The target is a helix-turn-helix transcriptional regulator from Providencia, or possibly one domain of it: MHIAKKKNIYALLGNHLRKARVSKGLSGNELGSIIHLSQQQVSRYELGINKLSLDKLIEIVIFLDIDINEITKIIAKQVEYEKMS

The starting binder is a nanobody (VHH), numbered sequentially along its chain: QVQLVESGGGLVQAGGSLRLSCAASGSILSIKDVGWYRQAPGKQRELVAAITKNGYILYADSVKGRFTLSRDNAKNTVYLQMNSLKPEDTAVYYCNVLRPGKYWGQGTQVTVSS

Backbone model:
């Protein structure tokens, strides 16, 4: 009996970015130094506590060589979820 | 395992230049995602420059505008041109592939005297 809760899109994106960072063998501090963020900012983005700007998302996607189709899938699922309300 | 060998370090006066090389030894593995790191005495190793397999290059703020990373795919070698060197650039420099489970070589010592 639980109403499905809306997922925080920034948490979903952040988790995907974290997995990509780990697959490149980078610490949060190392990623941050290259994309000009502190280790704490990287952590907050990966947890979805802070909302990632589009410009910063693009930079991270390019640097980590993230498949943009995976980002699109995350967004599409959120769109489908919103339509059910 | 990919073995990467750093070279080109040395002693240079402030304002000087050095060119570091990072070459794969014995393996046919292409150097694709490579990072240059440095570790100064008493400090944690830090990533200062990186190049992706698609040729996208990023620099840490501390070296941006002074260091230039390039890749020669024919020689399977990555270079770090370091210009306008400062005493705070003194460190052991390492290159490594961007993947989990890194193994670190000896590195190459860069010493910048004032």
């Amino acid at each position: 009996m639980h109403i499905a809760k809306k997922k925080n899109i920034y948490a979903l994106l952040g988790n995907h970015l974290r997995k990509a960072r780990v697959s490149k063998g980078l610490s949060g501090n190392e990623l941050g130094s290259i994309i000009h963020l502190s280790q704490q900012q990287v952590s907050r983005y990966e947890l979805g506590i802070n909302k990632l700007s589009l410009d910063k998302l693009i930079e991270i996607v390019i640097f980590l060589d993230i498949d943009i189709n995976e980002i699109t899938k995350i967004i599409a699922k959120q769109v489908e979820y919103e339509k059910m309300s | 395992q990919v073995q990467l060998v750093e070279s080109g370090g040395g002693l240079v006066q402030a304002g000087g230049s050095l060119r570091l090389s990072c070459a794969a030894s014995g393996s046919i593995l292409s150097i694709k995602d490579v990072g240059w790191y440095r570790q100064a005495p008493g400090k944690q190793r830090e990533l200062v420059a990186a190049i992706t397999k698609n040729g996208y290059i990023l620099y840490a703020d501390s070296v941006k505008g002074r260091f230039t990373l390039s890749r020669d795919n024919a020689k399977n070698t990555v270079y770090l041109q370091m210009n306008s060197l400062k005493p705070e650039d003194t460190a052991v420099y390492y290159c490594n592939v961007l993947r989990p489970g890194k193994y670190w070589g000896q590195g190459t010592q860069v010493t910048v005297s004032s």

The site comprises target residues V22, S23, K24, E30, S33, I34, E59, I62 and F63 in helices, and G25, L26, H36 and D65 in loops. In the starting design, the binder's CDR2 covers target I34, I62 and F63 and reaches D65, CDR1 forms a salt bridge with target K24, and CDR3 runs along target S23 to G25. Framework residues meet target E30, S33, I34 and H36. All structures and outcomes here come from computed predictions of the interface, not from measurements of affinity. Each design is made from the running best and compared with it, and every change is to the binder.

The first design combines K32Y in CDR1 with R99Q in CDR3. Binder K32 has no steady contact with the target, while R99 makes a backbone-to-backbone hydrogen bond with target K24. Computed binding goes up, and this becomes the running best. Y32 also lacks a steady contact, and Q99 keeps the backbone bond. The contacts do not explain the gain, though shedding positive charge near a target lysine may contribute.

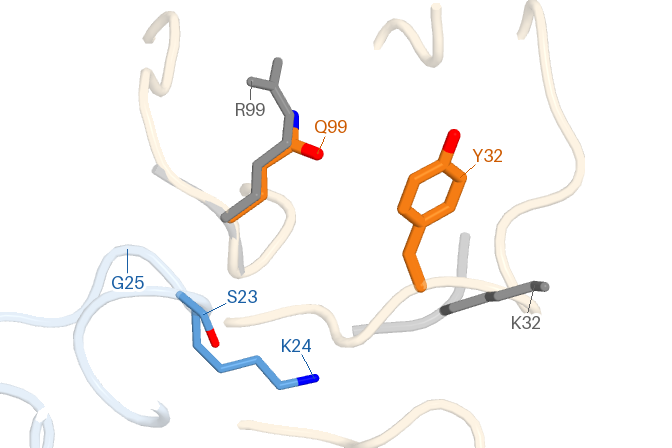
R99Q and K32Y are shown with target S23, K24 and G25, with old side chains in gray, new ones in orange and target residues in blue. Throughout, dashed lines are the polar contacts of just the one model drawn; only those that persist from model to model count as bonds in the text.

L58I alters a CDR2 leucine that rests against target I34 and F63. The change is predicted to be tolerated, with no clear gain, so the running best stands. I58 touches the same residues, and binder Y56 picks up a contact with target F63 as T52 loses one. The two isomers probably cover this hydrophobic patch about equally well.

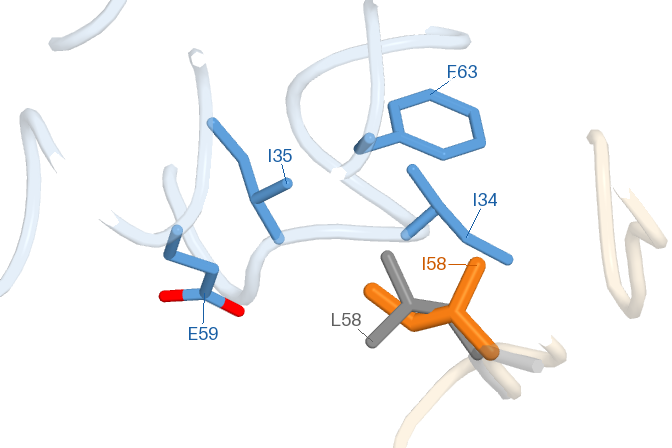
L58I is shown with target I34, I35, E59 and F63.

G55D is paired with Q99A. Binder G55, in CDR2, makes no steady target contact, and Q99 bonds to target K24 through the backbone. The pair is disfavored by the calculation and is dropped. D55 stays clear of the target and A99 retains the bond, so the contacts offer no explanation and do not single out either change.

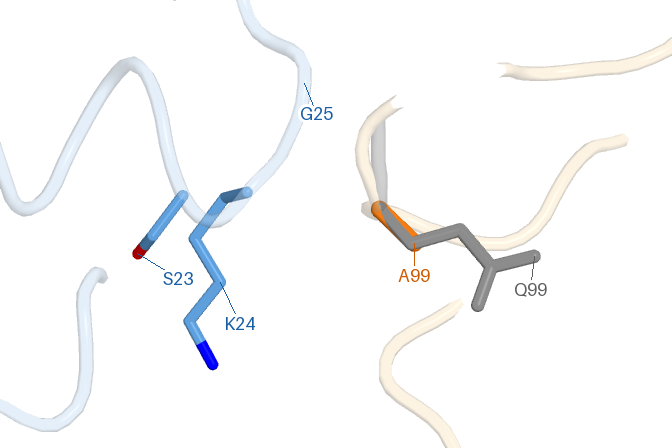
Q99A is shown beside target S23, K24 and G25.

Two CDR3 changes come next, P100S and K102R. Binder P100 lies against target S23, and K102 donates a hydrogen bond to the backbone of target G25. Together they are expected to hurt, and neither is kept. S100 makes a backbone bond with target S23, while R102 bonds to the backbone of target K24 and G25 and leans on G25. The added bonds may not repay the loss of proline's rigidity or the cost of ordering an arginine.

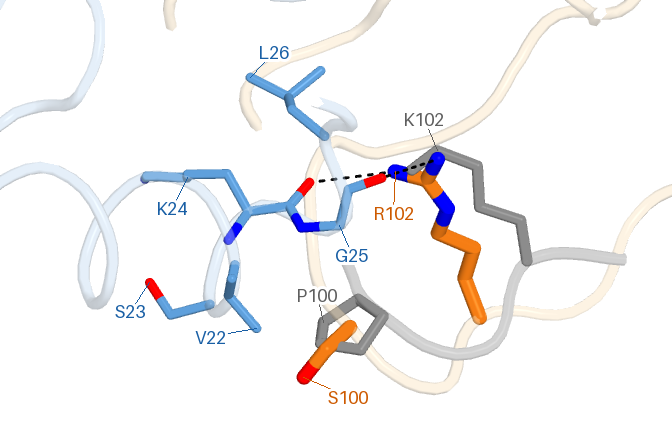
P100S and K102R are shown with target V22, S23, K24, G25 and L26.

T52F and P100G replace a CDR2 threonine that touches target F63 and the CDR3 proline that touches target S23. By the model, this design is far less likely to bind, and it is discarded. No reliable arrangement of the complex emerges, so new contacts cannot be assigned. Phenylalanine may crowd target F63, glycine may loosen CDR3, or both.

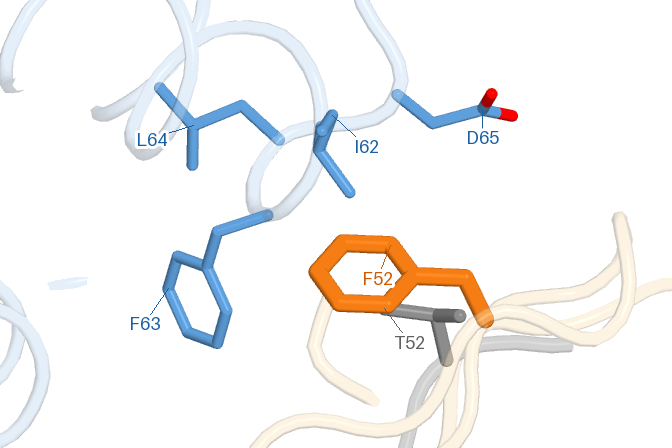
T52F is shown with target I62, F63, L64 and D65.

D33G removes the CDR1 aspartate that forms a salt bridge with target K24. Computed binding goes down sharply, and D33 is retained. The variant cannot be placed on the target with confidence. Because the change is made alone, it points to D33 as an anchor, probably through the charge pair, although the flexibility of glycine could add to the loss.

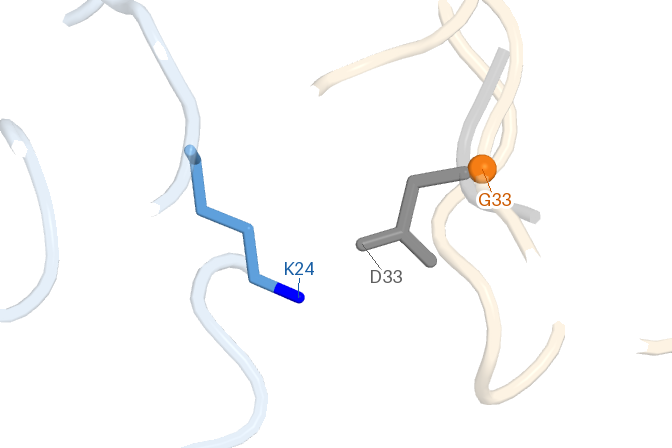
D33G, laid onto the earlier design's pose, is shown with target K24.

Within CDR2, A50M accompanies N54A. Binder A50 sits against target F63, and N54 only grazes target D65 in the running best. The combination is predicted to be strongly damaging and is rejected. M50 still reaches target F63, but binder T52 and L98 no longer do, and A54 has no steady contact. The longer methionine plausibly pushes the ring away from its other partners, though a cost from N54A is not excluded.

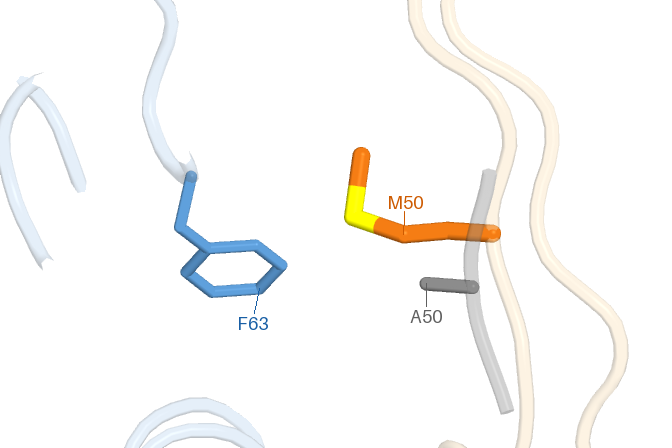
A50M is shown against target F63.

Y56E changes the CDR2 tyrosine that lies on target I62. The calculation disfavors it heavily, so the tyrosine stays. E56 still contacts target I62, but a short, charged side chain is probably a poor cover for an isoleucine. It may also be repelled by nearby target E59.

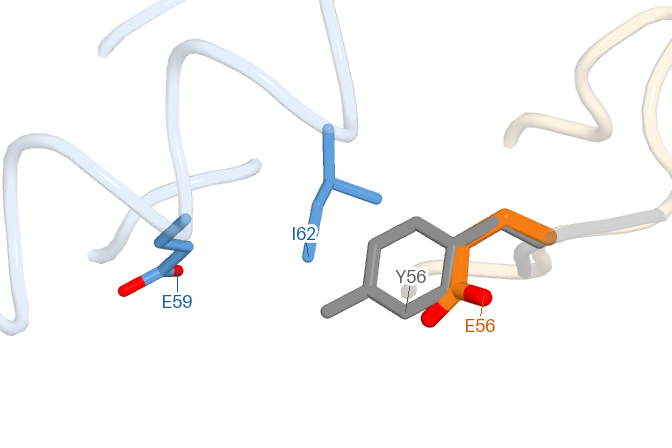
Y56E is shown with target E59 and I62.

Q99F and K102L alter the CDR3 residues that hydrogen bond to the backbone of target K24 and G25, respectively. The pair is expected to hurt badly and is not carried forward. The model finds no convincing way to dock this variant. Leucine cannot replace lysine as a side-chain donor, and two hydrophobic residues may suit this polar edge poorly, but their effects cannot be separated.

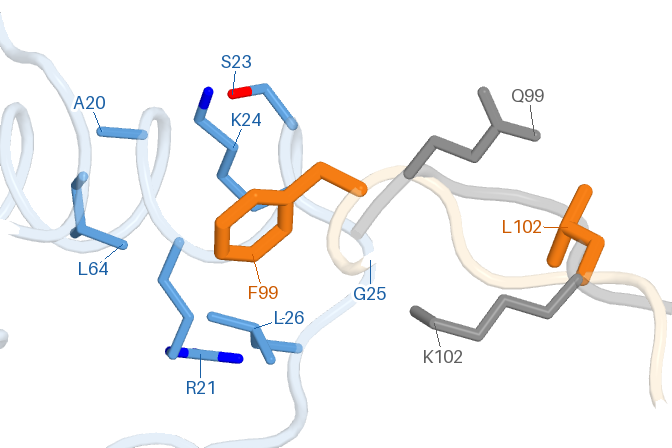
Q99F and K102L, laid onto the earlier design's pose, are shown with target A20, R21, S23, K24, G25, L26 and L64.

I57A shortens a CDR2 residue with no steady target contact. The change is predicted to be advantageous and joins the running best. A57 does not contact the target either, while binder Y37 loses its contact with target E30 and binder L98 its contact with target F63. These contacts do not account for the gain, which may reflect an indirect effect on how CDR2 sits.

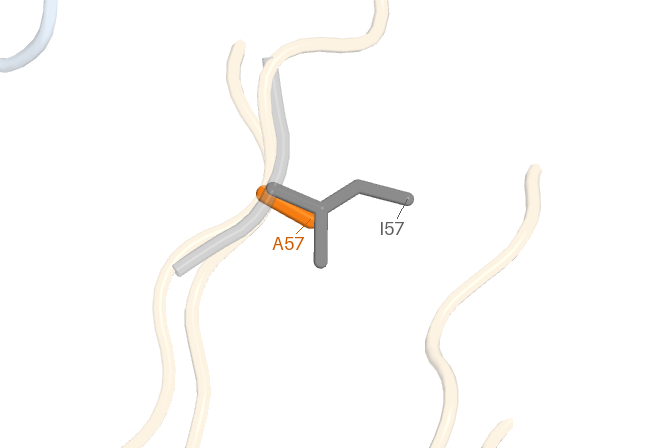
I57A is shown, with no target residue close enough to be drawn.

A50L is combined with Y59W, both in CDR2. Binder A50 touches target F63, whereas Y59 merely brushes target S33, I34 and H36. Computed binding goes down steeply, and both changes are dropped. W59 remains peripheral, and L50 meets target F63 while binder T52 loses it. This resembles the design containing A50M and again suggests limited room at position 50, although the tryptophan may share responsibility.

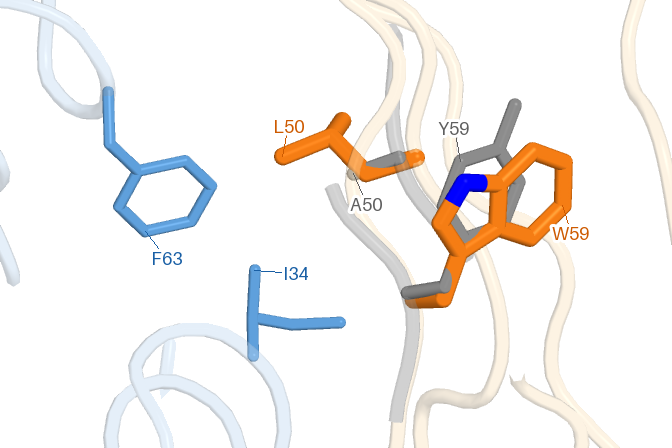
Y59W and A50L are shown with target I34 and F63.

G55D returns, now with L58F. Binder G55 has no steady target contact, and L58 lies on target I34 and F63. By the model, this design is more likely to bind, and it becomes the running best. F58 spans target I34, I62 and F63, binder L98 regains target F63, and D55 makes no steady contact. Wider coverage of the hydrophobic patch by the ring is a plausible cause, but L58F is not isolated from G55D.

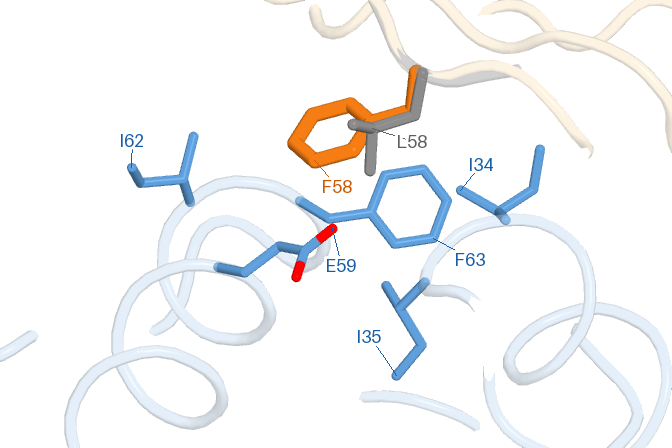
L58F is shown with target I34, I35, E59, I62 and F63.

T52N and F58G replace the threonine against target F63 and the ring lying across target I34, I62 and F63. Computed binding is about unchanged, and the running best stays in place. G58 hardly reaches target I34 and F63, but N52 hydrogen bonds to the backbone of target I62 and F63. Binder Y56 gains target F63, L98 shifts from target F63 to L26, and L47 loses its backbone bond to target S33. The new bonds and repacking may offset the missing ring.

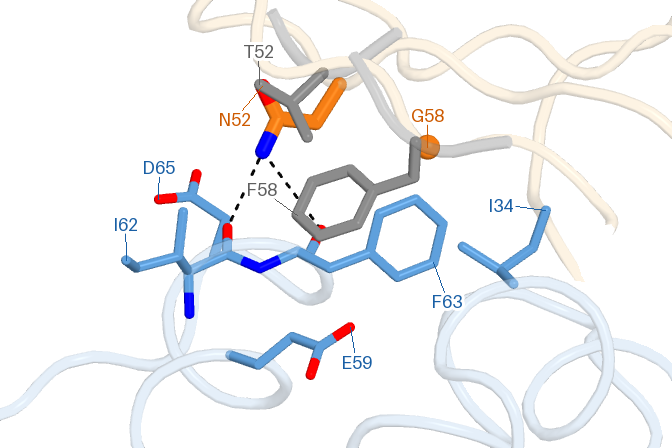
F58G and T52N are shown with target I34, E59, I62, F63 and D65.

A50L is next paired with Y59D. Binder A50 contacts target F63, and Y59 skims target S33, I34 and H36. The design is strongly disfavored by the calculation and is set aside. L50 has only a marginal contact with target F63, as D59 has with target I34. Binder T52 and L98 both lose target F63, L98 moves to target L26, and binder L47 loses its bond to target S33. Crowding at position 50 again fits, though losing Y59 may also matter.

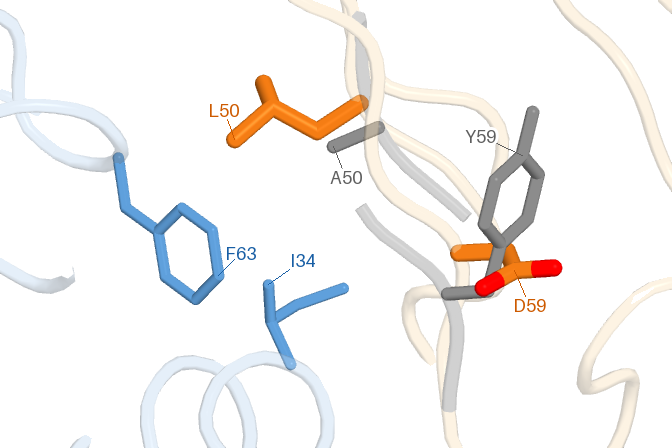
Y59D and A50L are shown with target I34 and F63.

Y56F and F58I change neighboring CDR2 aromatics, the first resting on target I62 and the second on target I34, I62 and F63. The pair is predicted to be severely damaging, and neither is adopted. F56 keeps target I62, but I58 does not reach it, and binder T52 loses target F63. Thinner coverage of the patch may contribute, as may the missing tyrosine hydroxyl, which could interact with water or nearby polar groups.

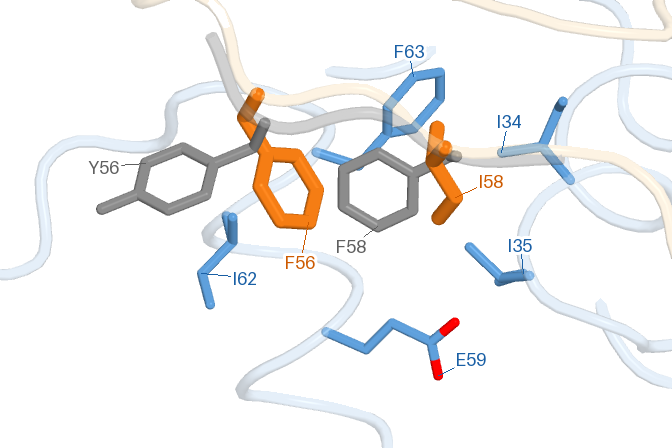
F58I and Y56F are shown with target I34, I35, E59, I62 and F63.

K102R is now made alone, replacing the lysine that bonds to the backbone of target G25. It is expected to hurt, so K102 remains. R102 keeps that bond and adds a salt bridge with target E30, so the contacts do not explain the decline. An exposed salt bridge often yields little once the loss of bound water is counted, and the larger guanidinium group may fit less well.

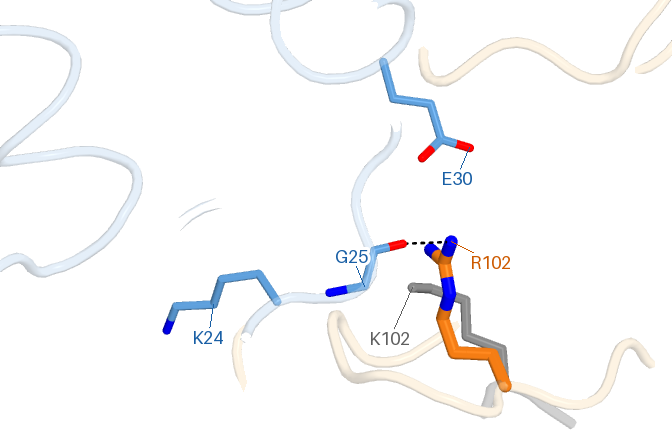
K102R is shown with target K24, G25 and E30.

Y59W is combined with L98I in CDR3. Binder Y59 lightly touches target S33, I34 and H36, and L98 presses against target F63. The design is much less likely to bind, by the model, and is not kept. W59 has the same slight contacts, I98 meets target L26 instead of F63, and binder P100 gains target K24. Branching nearer the backbone may redirect position 98, but Y59W also appeared in an earlier disfavored design and could be responsible.

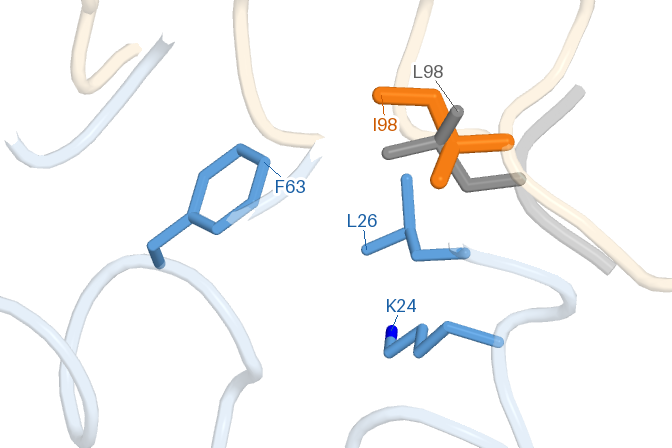
L98I is shown with target K24, L26 and F63.

F58L and P100S replace the ring on target I34, I62 and F63 and the proline on target S23 and G25. Computed binding goes down, leaving the running best unchanged. L58 keeps target I34 and F63 but misses I62. S100 trades the proline's packing for a backbone bond with target S23, and binder K102 gains a bond to the backbone of target K24. Reduced packing at either position could outweigh these bonds.

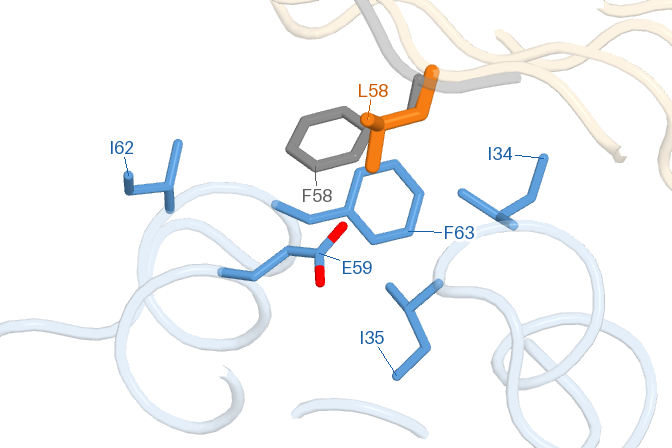
F58L is shown with target I34, I35, E59, I62 and F63.

The overall best design carries K32Y, G55D, I57A, L58F and R99Q. It has a confidently modelled interface and is predicted to bind far better than the start. Its sequence is: QVQLVESGGGLVQAGGSLRLSCAASGSILSIYDVGWYRQAPGKQRELVAAITKNDYAFYADSVKGRFTLSRDNAKNTVYLQMNSLKPEDTAVYYCNVLQPGKYWGQGTQVTVSS

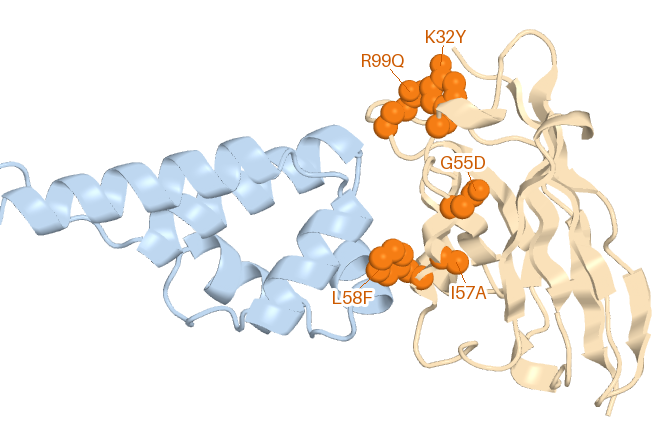
The whole final complex is shown with the target in pale blue, the binder in pale orange and the side chains that differ from the start as orange spheres.

For this target, the predictions favor a close hydrophobic fit over I34, I62 and F63, bordered by polar anchors. On the binder, that means a small A50, T52 and L98 around target F63, a tyrosine at 56 on target I62, and F58 across the patch. The ring at 58 is not indispensable, since glycine is tolerated there when paired with N52. The best-supported anchor is the acidic binder D33 opposite target K24. In CDR3, the favored arrangement has Q99 bonding to the backbone of target K24, a rigid P100 against target S23 and G25, and lysine rather than arginine at 102. Binder L47 on target E30, S33 and I34, K53 opposite target D65, and D61 on target H36 complete the interface but are never varied. Y32, D55 and A57 accompany predicted gains without steady contacts, and only A57 is tested alone.

The predictions argue against removing the aspartate at binder position 33 or placing a glutamate at 56. On the weaker evidence of paired changes, they also disfavor bulk at 50 or 52, replacing Y59, L98 or P100, and hydrophobic residues at 99 and 102 together. Extra hydrogen bonds or salt bridges around the edge of the site do not by themselves bring a predicted gain.